# Mutating a minibinder against a uracil-DNA glycosylase-like protein

Our target was a uracil-DNA glycosylase-like domain-containing protein.

Target sequence: MLRGFPPVAAADTHTLILGSFPGEASLAATQYYAHPRNQFWRLLGAVLDEPLAELAYDERLRRVLAHGIGVWDVLAACTREGSLDAAIRNASPNDFASLRAHAPKLAKVCFNGKTAGRFAPVIGAAGYATLVLPSSSPANAMLSFDQKLRLWRDILT

Starting binder: MSILEKFVEVAEEQGIIPSEKTKKLKEEFSEVVNKVMKKDDPKIDFIADSQLFKLFMKLIINEDNEEQIEKILEEGIKELKELLKQ

Computed backbone of the complex, before any changes:
Amino acid sequence: MLRGFPPVAAADTHTLILGSFPGEASLAATQYYAHPRNQFWRLLGAVLDEPLAELAYDERLRRVLAHGIGVWDVLAACTREGSLDAAIRNASPNDFASLRAHAPKLAKVCFNGKTAGRFAPVIGAAGYATLVLPSSSPANAMLSFDQKLRLWRDILT
Amino acid sequence: MSILEKFVEVAEEQGIIPSEKTKKLKEEFSEVVNKVMKKDDPKIDFIADSQLFKLFMKLIINEDNEEQIEKILEEGIKELKELLKQ
């Protein structure tokens, strides 16, 4: 049984970015989006005008939180062979009700990829604005970096 | 519209609650949700919203597994019925 990470969020967090579940590199490093070819930190850095990919991980989290942005995943636990979302089995969701206590100002939830995006209607029914983003995963070869970035800039709108 | 009504609307739009092997459970689920809504009690509504949120998350995760859908609905019905005892 694989277990994901706790949310990165604060009392002033207004926007949360949800992935599906950490990949193998991320689990091994105990860091969100640790795979060197994952574009998450480059994309978010460009959106926030911060050099996130060049910073140490703890400084990335501080900078993201300072912008009112949080990071988490939809799934708390699963079994999986490899890192692909299609291989996820026996999954259980994170406790999103607890977010109201951690981040009472949360108003918007963005989904990093289509797997996480399956949950946008339920999150929207709970009262949050929702946005499904093209995945930052290296497996997403459908869009160039610049095409993804244009869509990712809507995190701030 | 209440948050409970919004969750029911989303479930209908997404086809989350299948009708075939789970018809009885779907009917029982609808009845329990309606009873919770009739209470019109903010404390009960708050708890029920959280329980329904978890339930629909699990239904999405397991949308291709009818045995798991049945178990999720059974447990959700049980939880909502226990809430009505308060």

Every structure and binding outcome here was predicted, and none was checked by experiment.

## 1. S50→M and E63→W

We began with binder S50 in helix 3 and E63 in the following loop. Neither had contacts we could trust, since the starting design lacked a reliable pose. What we got was a decline in predicted binding. The variant could not be placed either, leaving the cause unclear, and the start remained the incumbent, our best design so far.

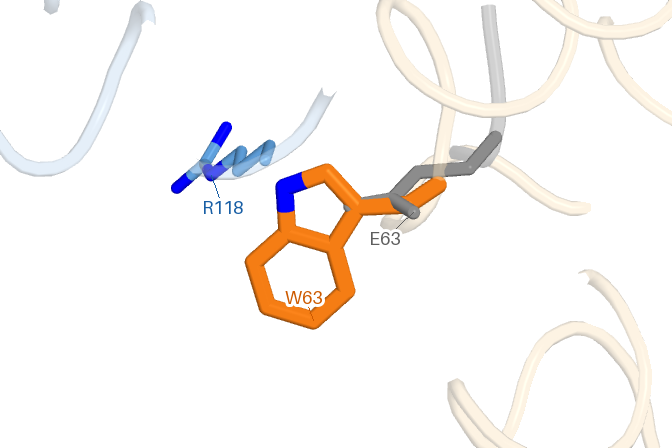
E63→W near target R118, with the old side chain gray, the new one orange and target residues blue. These views use one predicted model apiece and draw its polar contacts as dashes; a bond that most other predictions lack is treated as absent in the text.

## 2. F7→L, M57→Q and I60→P

These mutations changed one residue in helix 1 and two in helix 3, again with no known partners. They left the modelled hold looser and were dropped. No dependable pose emerged. Proline may have disturbed helix 3, but its effect was not isolated.

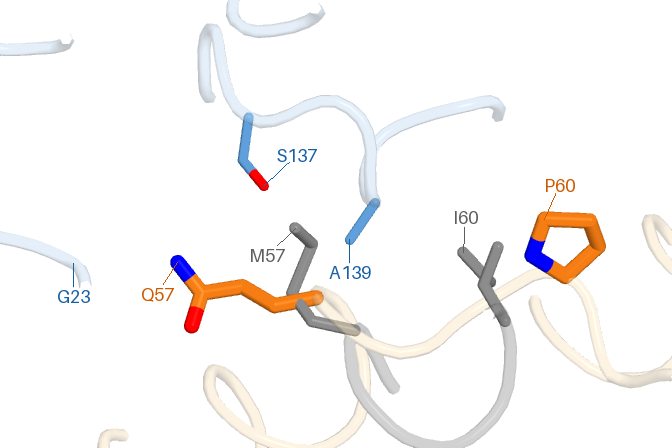
M57→Q and I60→P near target G23, S137 and A139, with the old binder laid onto the new pose.

## 3. I60→V

Here binder I60, its contacts still unknown, lost a single carbon. Set against the incumbent, this variant proved superior in predicted binding and replaced it. Now we had a credible pose: V60 rested against target R118 and F119, and its backbone hydrogen-bonded to R118. The smaller side chain probably fitted more easily.

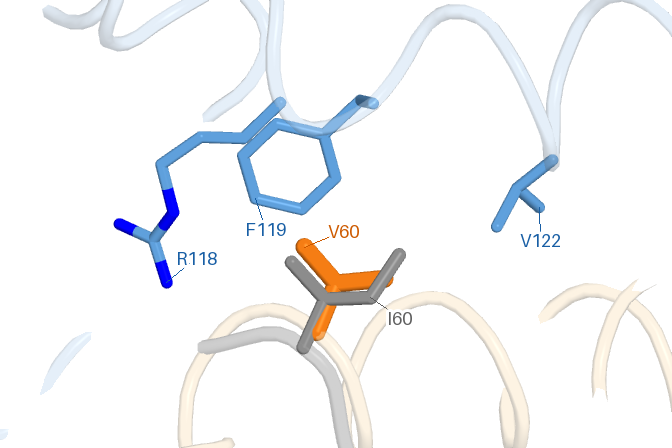
I60→V beside target R118, F119 and V122.

## 4. F7→W and F56→I

Binder F7 lay against target A125, and F56, in helix 3, against target V122. The variant's computed affinity was lower, so the incumbent stayed. The pose became uncertain again. Tryptophan may have been too bulky, though the two mutations were not separated.

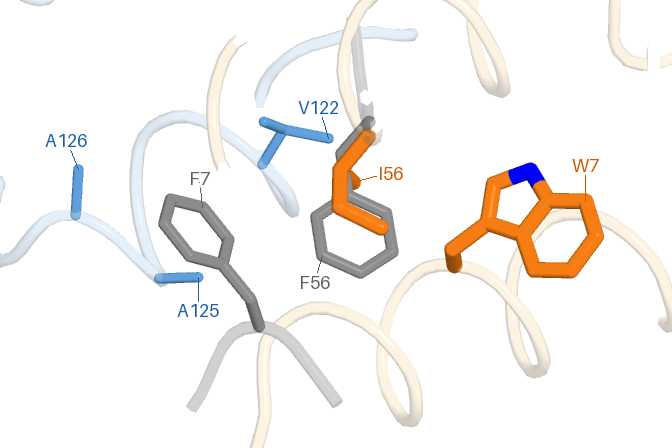
F7→W and F56→I near target V122, A125 and A126, with the variant laid onto the earlier pose.

## 5. F53→L

In helix 3, binder F53 touched target F96, A97, V122, I123 and A126. The predicted effect of leucine was an improvement, and we carried it forward. L53 kept only F96, A97 and A126 as partners. The contacts alone did not explain the gain; perhaps the ring had crowded this nonpolar patch.

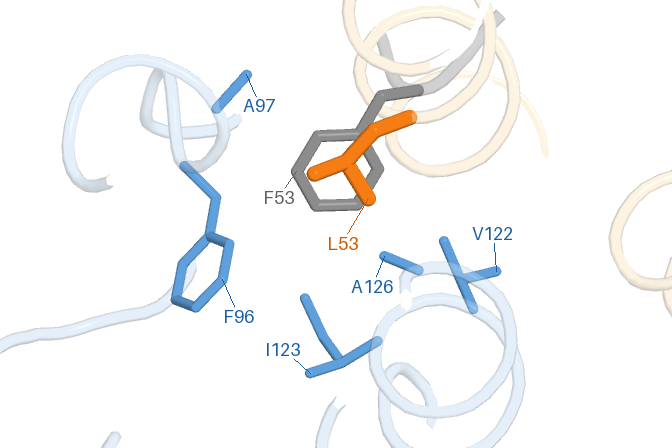
F53→L among target F96, A97, V122, I123 and A126.

## 6. I61→L

Near the end of helix 3, binder I61 nestled among target L75, A91, S92, P93 and F119. With leucine in place, the binder was predicted to bind about as before, and we kept isoleucine. L61 reached the same partners, suggesting that either hydrophobic shape suited the site.

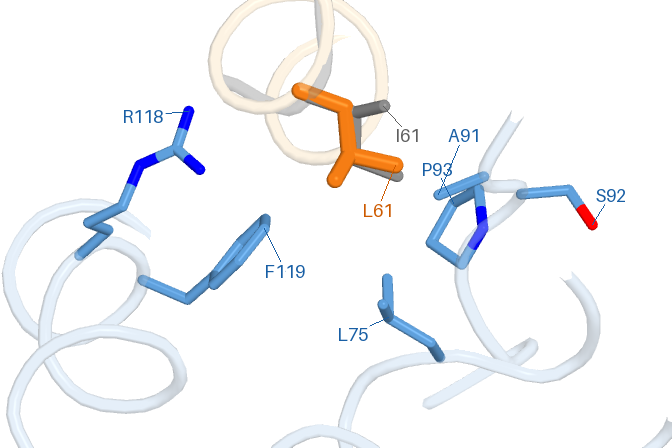
I61→L among target L75, A91, S92, P93, R118 and F119.

## 7. F7→L, F46→V and F56→I

Binder F7 now touched target A125 and A126, while in helix 3, F46 grazed target R100 and F56 met target V122. Replacing all three rings gave no real shift in predicted binding, and the incumbent stayed.

L7 kept only A125, the other two kept their partners, and binder V10 lost target P121. Since F56→I was tolerated here, tryptophan became the likelier culprit in variant 4.

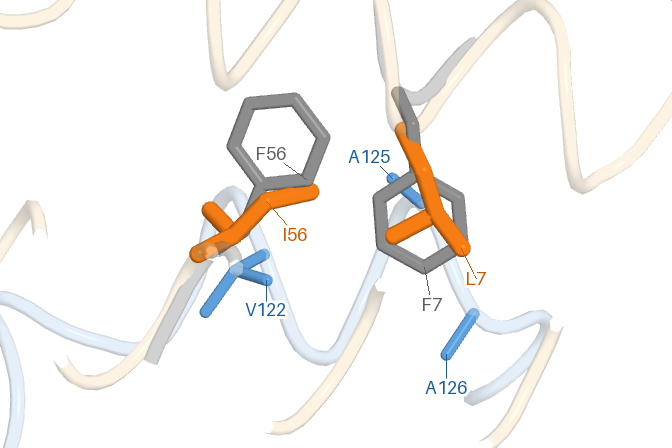
F7→L and F56→I beside target V122, A125 and A126.

## 8. D49→N, S50→A and N62→H

Along helix 3, binder D49 brushed target R100, S50 brushed target A97 and R100, and N62 had no lasting partner. The mutations left the modelled hold much as it was and were not kept. N49 made no stable contact, while A50 and H62 just reached target A97 and A91, respectively. These positions seemed peripheral.

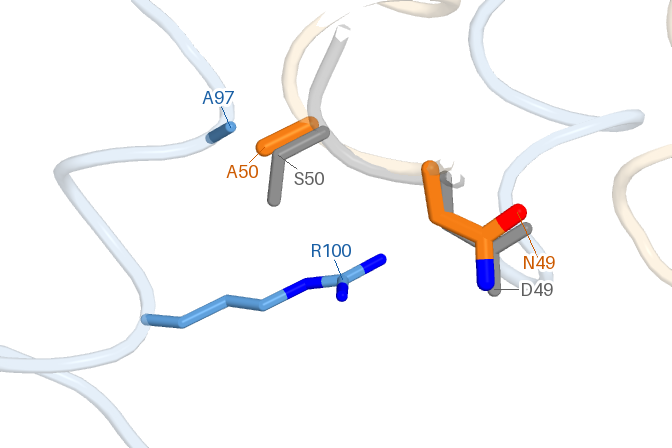
S50→A and D49→N near target A97 and R100.

## 9. F56→M and V60→E

Binder F56 sat against target V122, and V60 against target R118 and F119. Set against the incumbent, this variant was far inferior in predicted binding and was discarded.

M56 still met V122. E60 kept F119 and the backbone hydrogen bond, trading its packing against R118 for a salt bridge. Meanwhile, binder F7 lost target A125 and A126, and binder V10 lost target P121. The new charge pair apparently could not offset the lost packing, though either mutation could have been responsible.

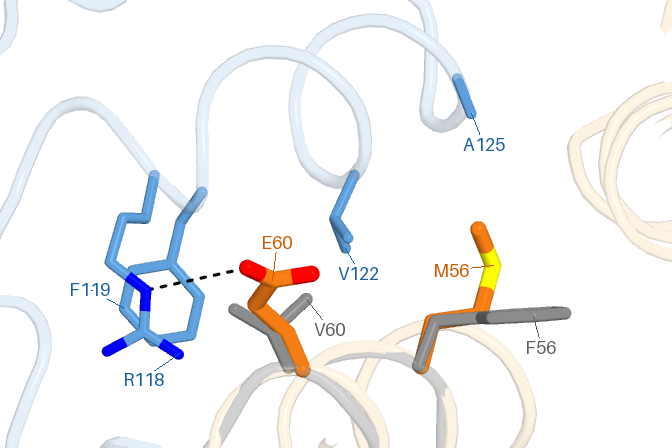
V60→E and F56→M beside target R118, F119, V122 and A125.

## 10. F46→K

Binder F46 only skimmed target R100. With lysine, computed affinity was about the same, so phenylalanine stayed. K46 found no regular partner, suggesting that this position contributed little.

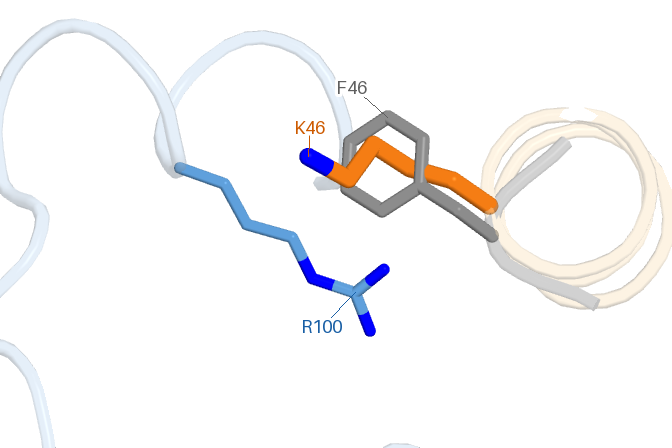
F46→K near target R100.

## 11. V60→L

This mutation enlarged the binder valine lying against target R118 and F119. Its effect was a reduction in predicted binding, and we kept valine. L60 preserved both partners and the backbone hydrogen bond, so the contacts offered no explanation. Like the original isoleucine, leucine may simply have been too large.

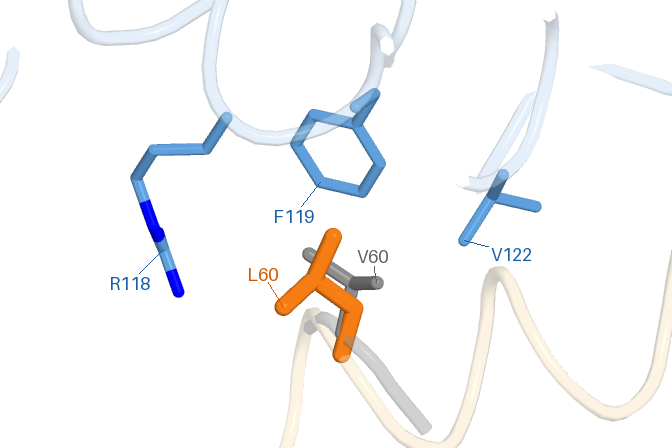
V60→L beside target R118, F119 and V122.

## 12. V60→Q

The same valine, against target R118 and F119, now gave way to a longer, polar residue. With glutamine, the binder was predicted to bind more loosely, and the incumbent stood.

Q60 touched F119 and hydrogen-bonded to the backbone of R118, but no longer packed against that arginine. Binder L53 gained target V122. The site again seemed to prefer something compact and nonpolar.

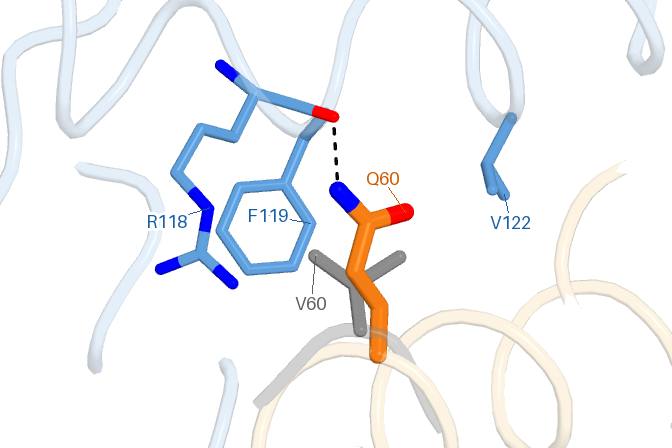
V60→Q beside target R118, F119 and V122.

## 13. I61→N

Binder I61 occupied the site formed by target L75, A91, S92, P93 and F119. Introducing asparagine brought a steep decline in predicted binding, and it was rejected. No reliable pose remained. Since leucine had been tolerated, the likely problem was putting a small polar amide where hydrophobic bulk was needed.

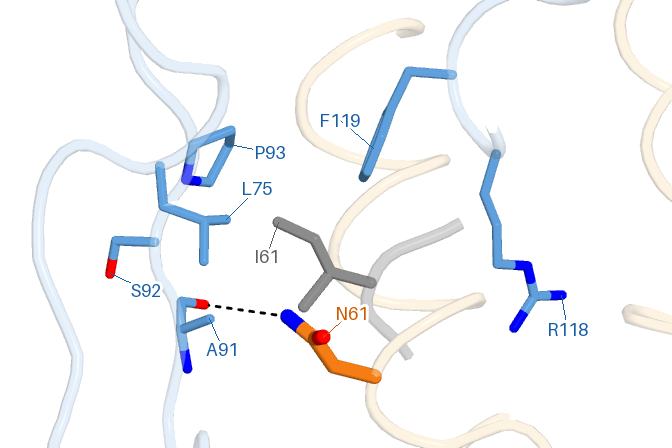
I61→N with target L75, A91, S92, P93, R118 and F119.

## 14. K6→R and Q14→M

Over in helix 1, binder K6 leaned on target A125, and Q14 grazed target P121. The mutations left the modelled hold tighter, and both joined the incumbent. R6 still met A125, while M14 had no persistent contact, so the contacts revealed neither why this helped nor which mutation mattered.

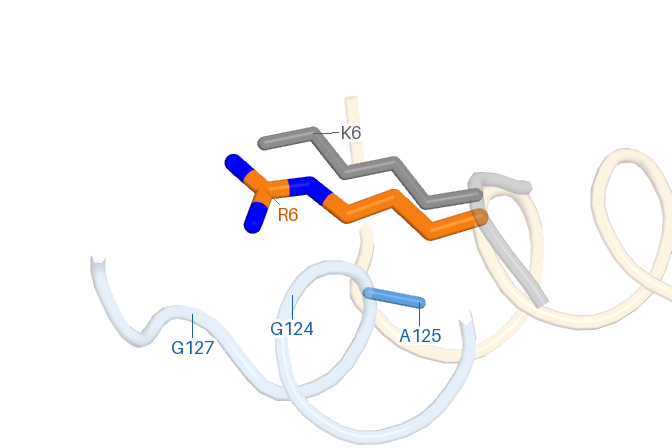
K6→R near target G124, A125 and G127.

## 15. P18→K, K54→H and M57→L

Binder P18, in a loop, had no stable partner. In helix 3, K54 formed a salt bridge with target D95, and M57 touched target P93, F119 and V122. Compared with the incumbent, the variant was superior in predicted binding, and all three mutations were kept.

K18 remained unengaged, H54 exchanged D95 for P93, and L57 retained methionine's partners. Binder L53 lost target A97. The salt bridge seemed dispensable, but no single mutation could take the credit.

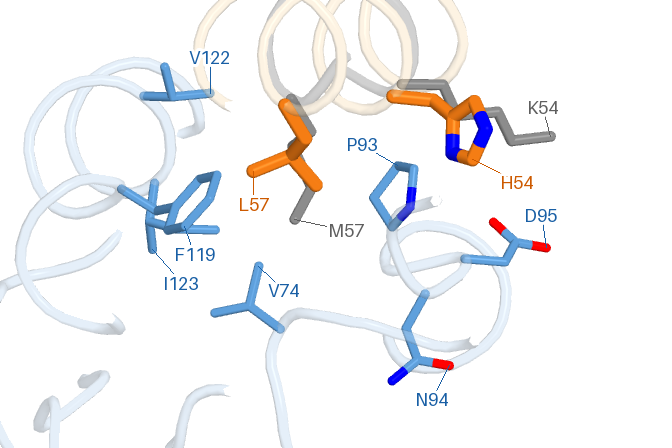
M57→L and K54→H near target P93, D95, F119, V122 and I123.

## 16. L52→M

Binder L52, in helix 3, made no sustained contact with the target. The variant's computed affinity was higher, making it the incumbent. M52 did not engage the target either, but binder L57 gained target I123. Methionine may have acted indirectly, adjusting how the helix sat.

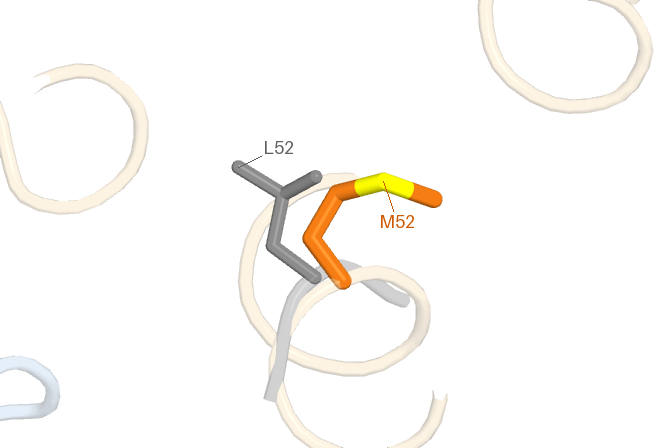
L52→M, with no target residue close enough to be drawn.

## 17. H54→D

Binder H54 rested on target P93. The effect of aspartate was a large reduction in predicted binding, so histidine stayed.

D54 scarcely reached P93. Binder L53 regained target A97, but binder L57 lost target F96 and I123, and binder V60 lost its backbone hydrogen bond to target R118. Recall that lysine here had paired with target D95: repulsion between the two aspartates plausibly shifted the helix.

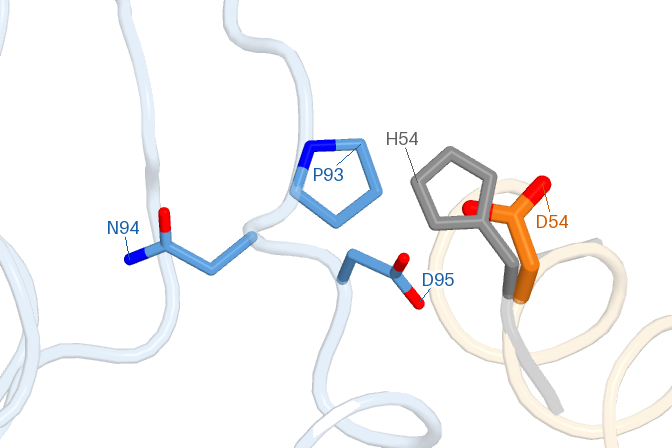
H54→D near target P93, N94 and D95.

## What this target wanted

The best design was variant 16, predicted to bind far better than the start. It carried K6→R, Q14→M, P18→K, L52→M, F53→L, K54→H, M57→L and I60→V.

Final sequence: MSILERFVEVAEEMGIIKSEKTKKLKEEFSEVVNKVMKKDDPKIDFIADSQMLHLFLKLVINEDNEEQIEKILEEGIKELKELLKQ

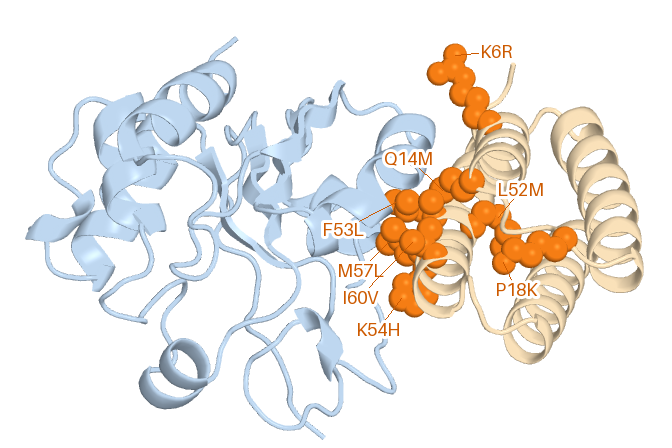
The final complex, with the target pale blue, the binder pale orange and side chains that differ from the start as orange spheres.

The predictions favored a largely hydrophobic face on binder helix 3. That meant isoleucine or leucine at 61, against target L75, A91 to P93 and F119, and compact valine at 60, against target R118 and F119. Binder L57 spanned target P93, F96, F119, V122 and I123, with F56 also on V122. Leucine was preferred to phenylalanine at 53, and histidine at 54 was accommodated against target P93.

From helix 1, binder I3, R6, F7, V10 and, in the final model, M14 together covered target P121, V122, A125 and A126. Binder E63 added a salt bridge to target R118.

The predictions argued against larger or polar residues at 60, asparagine at 61, negative charge at 54 and, less certainly, tryptophan at 7. Overall, they favored nonpolar side chains of the right size over simply adding contacts.